The surface that this binder covers on its target, a YdhG-like domain-containing protein from Sphaerotilaceae, spans an N-terminal loop, one face of the following helix, and a nearby strand that runs into a second loop. The binder is a helical miniprotein of 65 residues.

Target sequence: MRHLVRSSALVATYFDTLPPAQADIARALQRAVLAAAPDLDQVVKWGNLTFLHDGRHLLAISAHKAHVNLQVFCGAELAGGFPQLDGVGKGMRQLKQRQGQAVDDDLIARLVQACLALKTQSEH

Starting binder sequence: SVEESYRLFRKIFVRFLEDLQEAQGNKKMFAKAVKKAGKKMKKLAKTSDPAVAKKYFRRFERLIN

Modelled complex:
């Protein structure tokens, strides 16, 4: 019996578990995130495809019935610069991606870089 | 319904992927994850759309073989 599965195979299988419309959106979001930050680690956690940098959770793709969210773990800190982020409170925000909307690659890239910049500042 | 079958199988399968991630390199944990998911899927298949069940069992076999 196998006891090792490649991370890429787990990620690919995660997309295969989604309905086609949600899978198309989720793949487009994943491509945009990785285009901006190709070295992010990916895990399936809490039912979502989660992106990590140095073990810290940055973003997650969360599929819902009629849309897909890009969750932003430090989203409250970025909300002033990203009016597209939904949510309230002191932590997580999300970018809602609906069927029929094109994924805004430039917005995603700016969001990913802002997430990474927050981490870099806190390290000094 | 077909939609409910997809929802329930997806729920089992996503948990299975998480368990496999945790079990990497550990033969006992891997076997346990496979057995647990297989039991849940067999049980669900009894009350599910046959085409949906077949799709998920095919994916299951590809992942563990």
């Amino acid at each position: 019996m196998r006891h090792l599965v490649r991370s890429s195979a787990l990620v690919a299988t995660y997309f295969d578990t989604l309905p086609p419309a949600q899978a198309d959106i989720a793949r487009a979001l994943q491509r945009a995130v990785l285009a901006a930050a190709p070295d992010l680690d990916q895990v399936v956690k809490w039912g979502n495809l989660t992106f990590l940098h140095d073990g810290r959770h940055l973003l997650a793709i969360s599929a819902h019935k009629a849309h897909v969210n890009l969750q932003v773990f430090c989203g409250a800190e970025l909300a002033g610069g990203f009016p597209q982020l939904d949510g309230v409170g002191k932590g997580m925000r999300q970018l809602k991606q609906r069927q029929g909307q094109a994924v805004d690659d430039d917005l995603i890239a700016r969001l990913v870089q802002a997430c990474l910049a927050l981490k870099t500042q806190s390290e000094h | 319904s077909v939609e409910e079958s997809y929802r329930l199988f997806r729920k089992i399968f996503v948990r299975f992927l998480e368990d496999l991630q945790e079990a990497q390199g550990n033969k006992k944990m891997f076997a346990k994850a496979v057995k647990k998911a297989g039991k849940k899927m067999k049980k669900l298949a009894k009350t599910s759309d046959p085409a949906v069940a077949k799709k998920y069992f095919r994916r299951f076999e590809r992942l563990i073989n």

All structures and binding outcomes described here come from computational prediction, not measurement. Each trial makes replacements in the best binder so far, called the incumbent, and is judged against it.

## Trial 1: Positions 14 and 31

With p.Val14Asn and p.Ala31Leu, the modelled interface deteriorates. Val14, in the binder's first helix, rests against target Gly47, while binder Ala31 has no stable contact. The variant cannot be placed reliably on the target. A polar amide may suit the spot beside Gly47 poorly, but either replacement could be responsible.

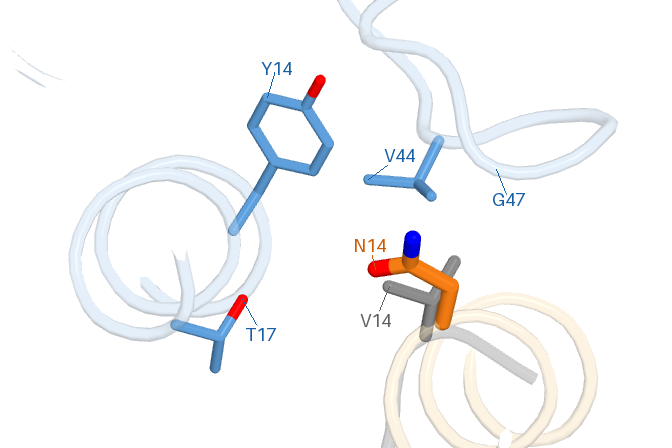
Binder p.Val14Asn (old side chain gray, new one orange) is shown with target Tyr14, Thr17, Val44 and Gly47 (blue). These views use one predicted model apiece and draw its polar contacts as dashes; the text follows the consensus of the predictions, so the two can differ.

## Trial 2: Position 18

The replacement p.Glu18Asp leaves the modelled interface about the same. Binder Glu18 lies against target Val44 and Lys45 and hydrogen-bonds to the backbone of Trp46 and Gly47. The shorter aspartate keeps only the Trp46 bond, and binder Gln21 loses its bond to target Val44. New packing against Trp46 may compensate. The incumbent stays.

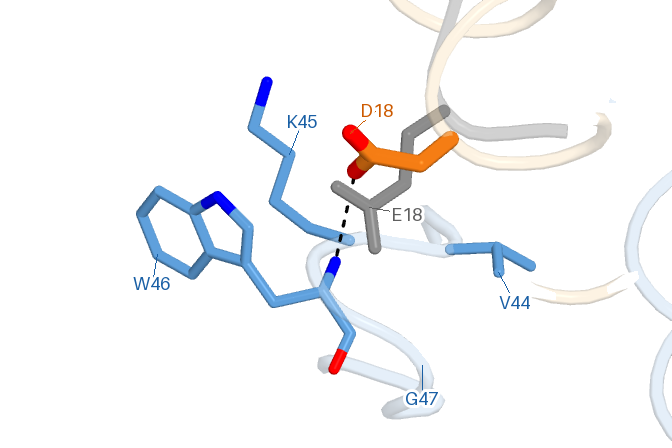
Binder p.Glu18Asp is shown with target Val44, Lys45, Trp46 and Gly47.

## Trial 3: Position 65

After p.Asn65Gln, the modelled interface is essentially unchanged. The binder's last residue loses its backbone hydrogen bond to target Arg2, while binder Phe30 gains contact with target Leu4. Chain ends are often mobile, so that bond may be worth little. Asparagine remains.

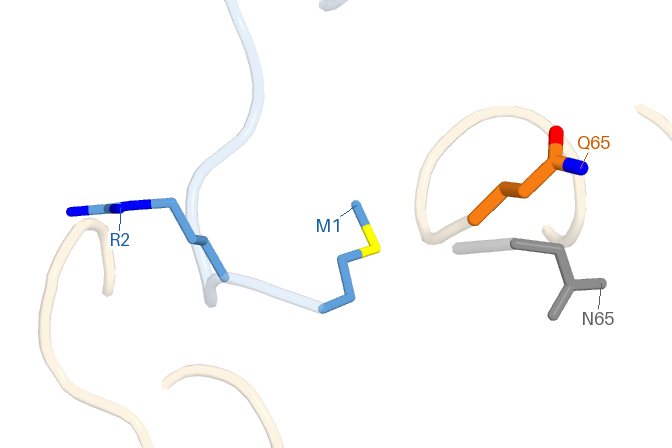
Binder p.Asn65Gln appears beside target Met1 and Arg2.

## Trial 4: Position 64

Introducing p.Ile64Gln makes little difference to the modelled interface. Both side chains merely graze target Arg2, which probably explains why a polar residue can stand in for a hydrophobic one. The replacement is not kept.

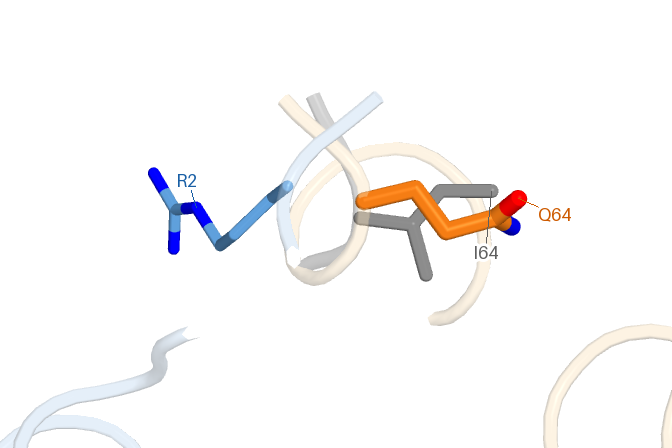
Binder p.Ile64Gln appears beside target Arg2.

## Trial 5: Position 21

With p.Gln21Tyr, the modelled interface holds steady. Binder Gln21 contacts target Leu10, Val43 and Val44 and hydrogen-bonds to the Val44 backbone. Tyrosine retains only Leu10 and Val43, while binder Arg10 gains a hydrogen bond to target Thr17. That bond, or the ring's fit against hydrophobic neighbors, may offset the loss. Glutamine stays.

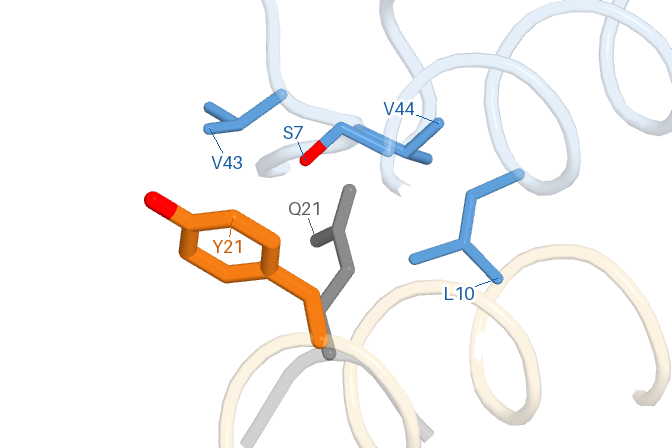
Binder p.Gln21Tyr is drawn with target Ser7, Leu10, Val43 and Val44.

## Trial 6: Positions 31 and 65

Combining p.Ala31Tyr and p.Asn65Gln leaves the modelled interface much as it is. Binder position 31 has no lasting contact with either side chain, and Gln65 only brushes target Arg2 instead of hydrogen-bonding to it. Both positions seem peripheral, and neither replacement is retained.

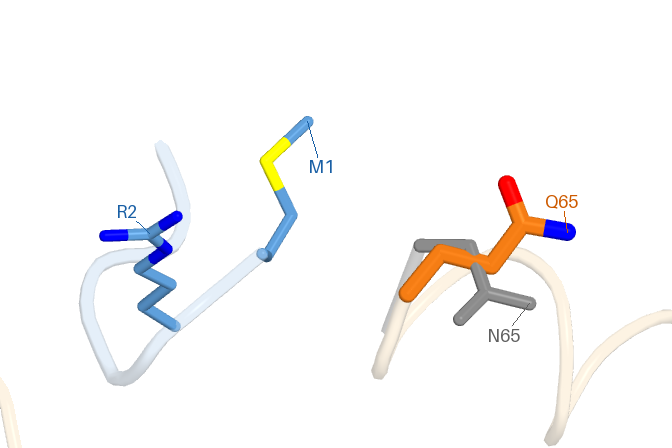
Binder p.Asn65Gln is drawn with target Met1 and Arg2.

## Trial 7: Position 56

With p.Tyr56Phe, the modelled interface improves. Tyr56, in the binder's third helix, hydrogen-bonds to the backbone of target Thr17. Phenylalanine lacks the hydroxyl and packs against that residue instead. Binder Tyr6 now touches Thr17 and bonds to its backbone, and binder Arg10 also bonds to Thr17. Removing the hydroxyl may let these groups settle more favorably around the end of the target helix. This variant becomes the incumbent.

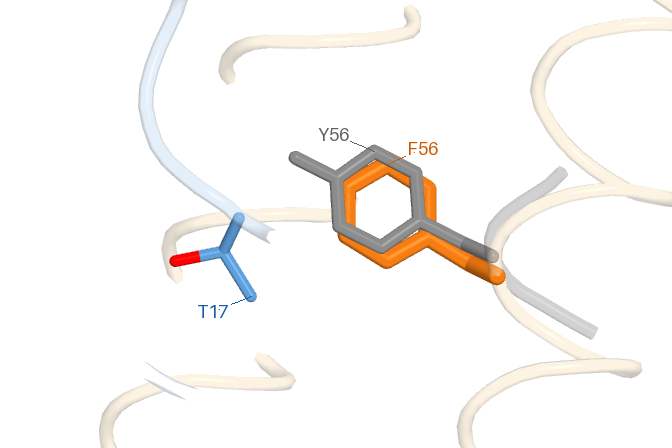
Binder p.Tyr56Phe is shown with target Thr17.

## Trial 8: Position 64

The replacement p.Ile64Val has no appreciable effect on the modelled interface. Valine, like isoleucine, only skims target Arg2. A salt bridge between binder Arg62 and target Asp16 disappears without evident cost. The incumbent keeps isoleucine.

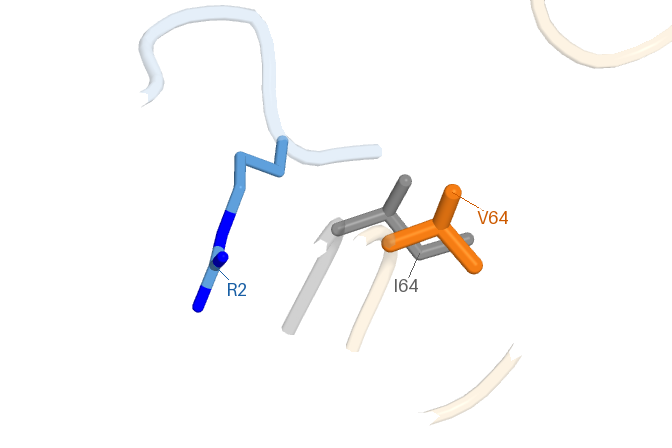
Binder p.Ile64Val is shown with target Arg2.

## Trial 9: Positions 6 and 13

When p.Tyr6Gln and p.Phe13Met are made together, the modelled interface improves. Binder position 6 loses its hold on target Thr17, and Met13 keeps the phenylalanine's contact with target Thr17 but not Thr13. Binder Leu17 gains contact with target Val44, yet binder Arg10 and Glu18 each lose a hydrogen bond, and Arg59 a salt bridge.

These contacts do not readily explain the gain. Flexible methionine might help the first helix settle, but neither replacement can be credited alone. Both are carried forward.

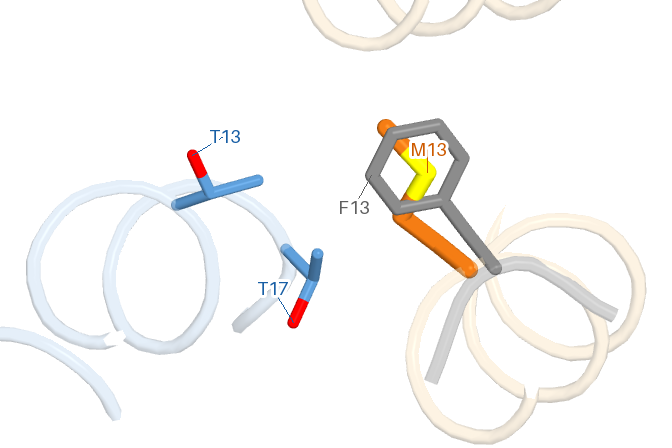
Binder p.Phe13Met appears with target Thr13 and Thr17.

## Trial 10: Positions 10 and 21

Under p.Arg10Met and p.Gln21Arg, the modelled interface deteriorates sharply. In the incumbent, Arg10 lies against target Thr17 and Leu18, and Gln21 against target Leu10, Val43 and Val44. The variant has no dependable binding orientation and is discarded. A charge on that hydrophobic patch could be costly, as could losing Arg10.

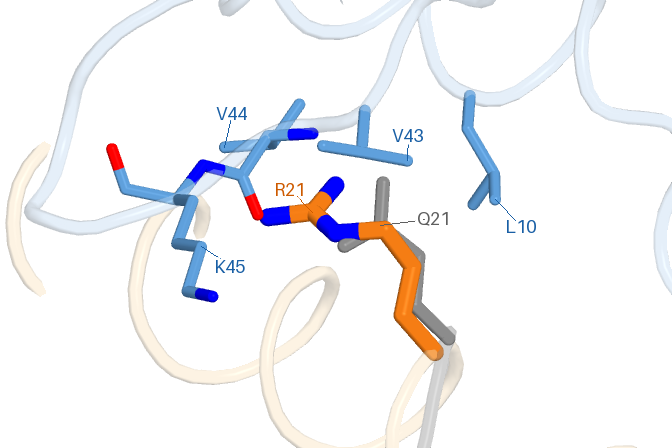
Binder p.Gln21Arg, with the variant overlaid on the incumbent's pose, is shown with target Leu10, Val43, Val44 and Lys45.

## Trial 11: Position 63

After p.Leu63Trp, the modelled interface deteriorates. Binder Leu63 sits against target Ala9 and Thr13, its backbone bonding to target Arg2. Tryptophan also reaches target Val5 and Leu10, and bonds to Thr13 instead of Arg2. Although hydrogen bonds form elsewhere, binder Leu17, Leu20 and Gln24 lose packing against target Val44, Leu10 and Leu4, respectively. The bulky ring may gain its contacts by displacing the binder's first helix. Leucine stays.

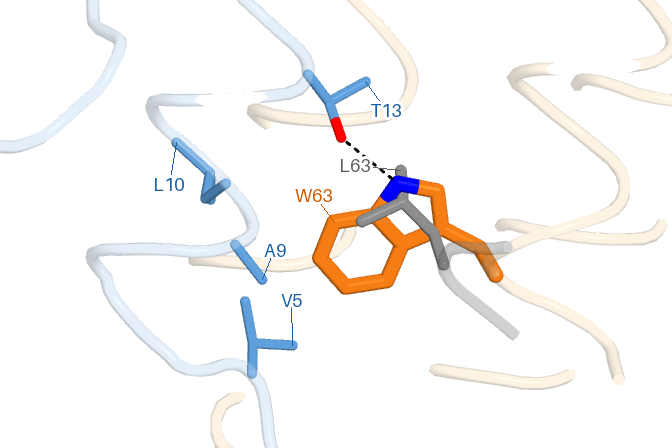
Binder p.Leu63Trp is drawn with target Val5, Ala9, Leu10 and Thr13.

## Trial 12: Positions 27 and 64

Pairing p.Lys27Asp with p.Ile64Val makes the modelled interface deteriorate. Binder position 27 trades packing against target His3 for a hydrogen bond, and Val64 has no stable contact. Binder Phe30 and Leu63 both let go of target Arg2. Since p.Ile64Val alone is neutral on an earlier incumbent, the short, acidic Asp27 is the likelier cause. Neither is kept.

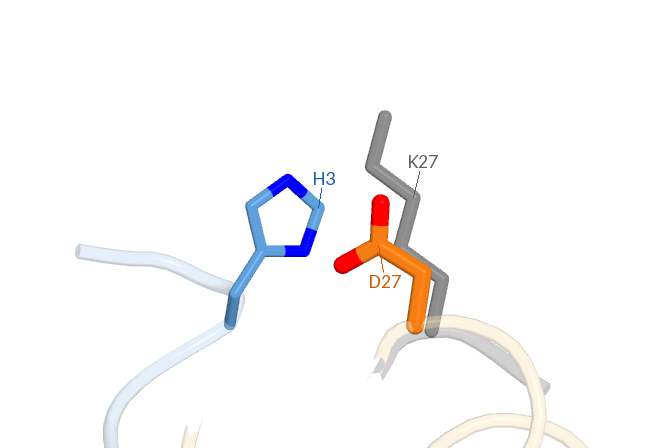
Binder p.Lys27Asp is drawn with target His3.

## Trial 13: Position 63

With p.Leu63Glu, the modelled interface deteriorates severely, and no reliable bound arrangement emerges. Glutamate would bring a carboxylate to where leucine covers target Ala9 and Thr13, probably shedding water with little compensation. The incumbent stands.

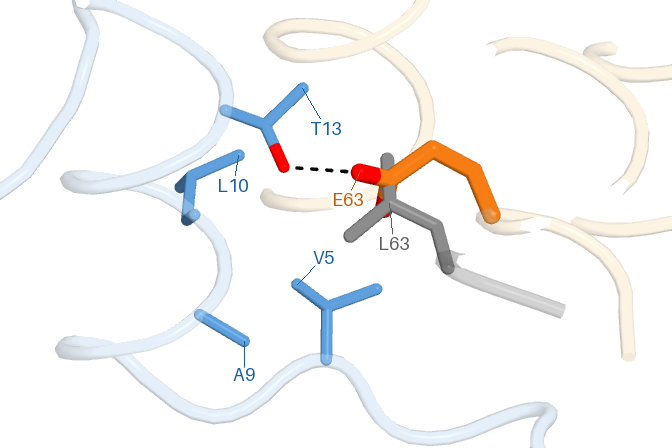
Binder p.Leu63Glu appears with target Val5, Ala9, Leu10 and Thr13.

## Trial 14: Positions 17 and 23

Following p.Leu17Tyr and p.Ala23Leu, the modelled interface deteriorates greatly. Binder Leu17 nestles among target Leu10, Thr13, Tyr14 and Val44, whereas Ala23 hardly reaches target His3. The variant's placement is uncertain, and it is dropped. Tyrosine plausibly overcrowds the leucine's site, although the two replacements are not tested separately.

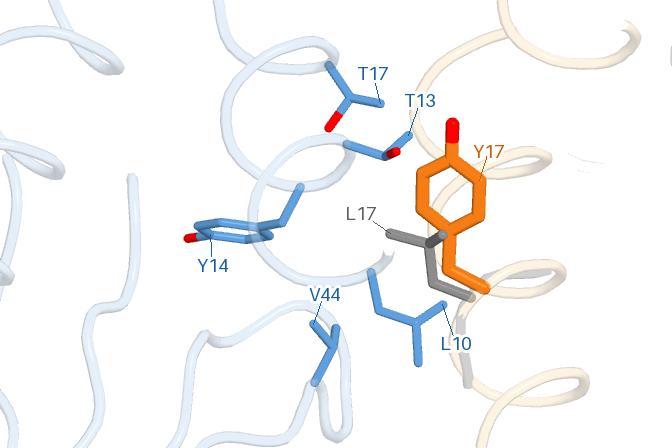
Binder p.Leu17Tyr is shown with target Leu10, Thr13, Tyr14, Thr17 and Val44.

## Trial 15: Position 59

On making p.Arg59Leu, the modelled interface improves. Binder Arg59 touches target Asp16 and bonds to its backbone, but forms no salt bridge with it in this incumbent. Leucine gives up the bond and packs against both Asp16 and Thr17, while binder Arg10 regains its hydrogen bond to target Thr17. Compact nonpolar packing seems to suit this helix end, even beside an acidic residue. Leu59 joins the incumbent.

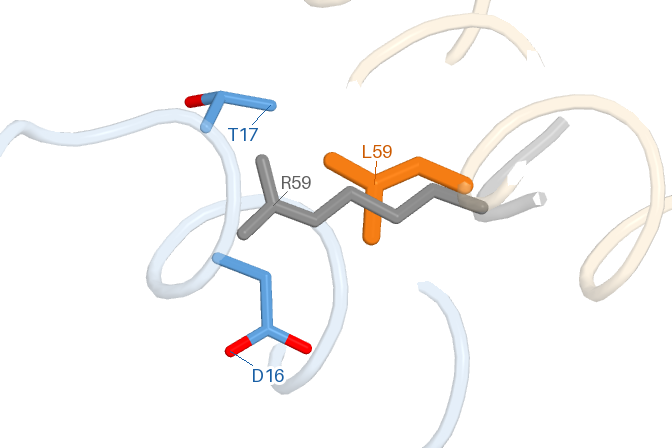
Binder p.Arg59Leu is shown with target Asp16 and Thr17.

## Trial 16: Position 56

With p.Phe56Leu, the modelled interface deteriorates. Unlike phenylalanine, leucine fails to maintain contact with target Thr17. Binder Leu59 loses its packing there, Arg10 its hydrogen bond, and binder Val14 parts from target Tyr14. New contacts from binder Phe9, Arg10 and Lys55 apparently do not compensate, suggesting that the ring's reach helps organize this region. Phenylalanine remains.

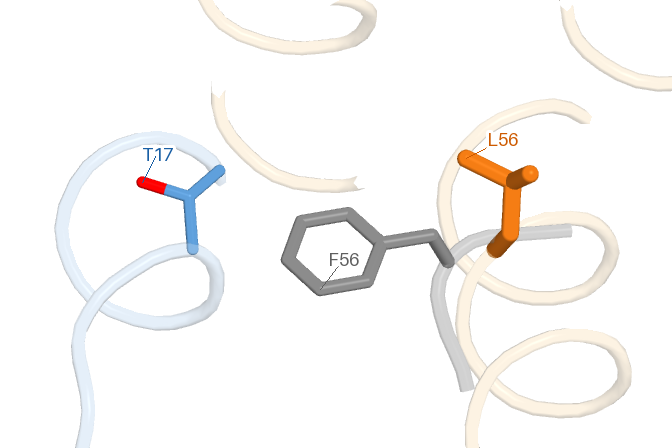
Binder p.Phe56Leu appears beside target Thr17.

## The resulting design

The best design overall is: SVEESQRLFRKIMVRFLEDLQEAQGNKKMFAKAVKKAGKKMKKLAKTSDPAVAKKFFRLFERLIN

It carries p.Tyr6Gln, p.Phe13Met, p.Tyr56Phe and p.Arg59Leu, and its modelled interface improves greatly on the starting one. In the confidently predicted final complex, binder Glu3 and Arg62 form salt bridges with target Lys65 and Asp16, respectively. Binder Gln6 bonds to the backbone of target Thr17, a contact absent in trial 9, so individual polar contacts deserve caution.

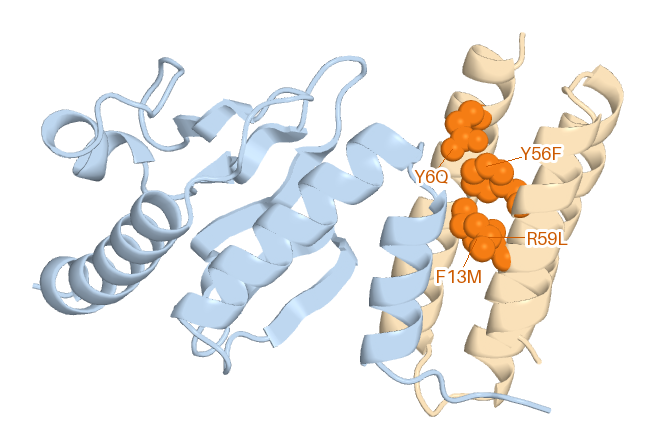
The final complex shows the target in pale blue and the binder in pale orange, with side chains that differ from the start as orange spheres.

## What this target wants

The predictions favor medium-sized hydrophobic side chains along the target helix, with binder Leu17, Leu20 and Leu63 covering the area around target Leu10 and Thr13. Near target Thr17, they favor phenylalanine over tyrosine or leucine at binder position 56, and leucine over arginine at 59. Gln6 and Met13 are supported only as a pair.

In the favored models, binder Glu18 and Gln21 hydrogen-bond to the backbone of the target strand and adjoining loop, with aspartate and tyrosine tolerated in their respective places. Binder Gln24, Gly25, Lys27 and Phe30 hold the target's N-terminal loop, while positions 64 and 65 appear permissive.

The predictions disfavor tryptophan and especially glutamate at binder position 63. Less certainly, because the evidence comes from paired replacements, they argue against asparagine at 14, tyrosine at 17, arginine at 21 and aspartate at 27.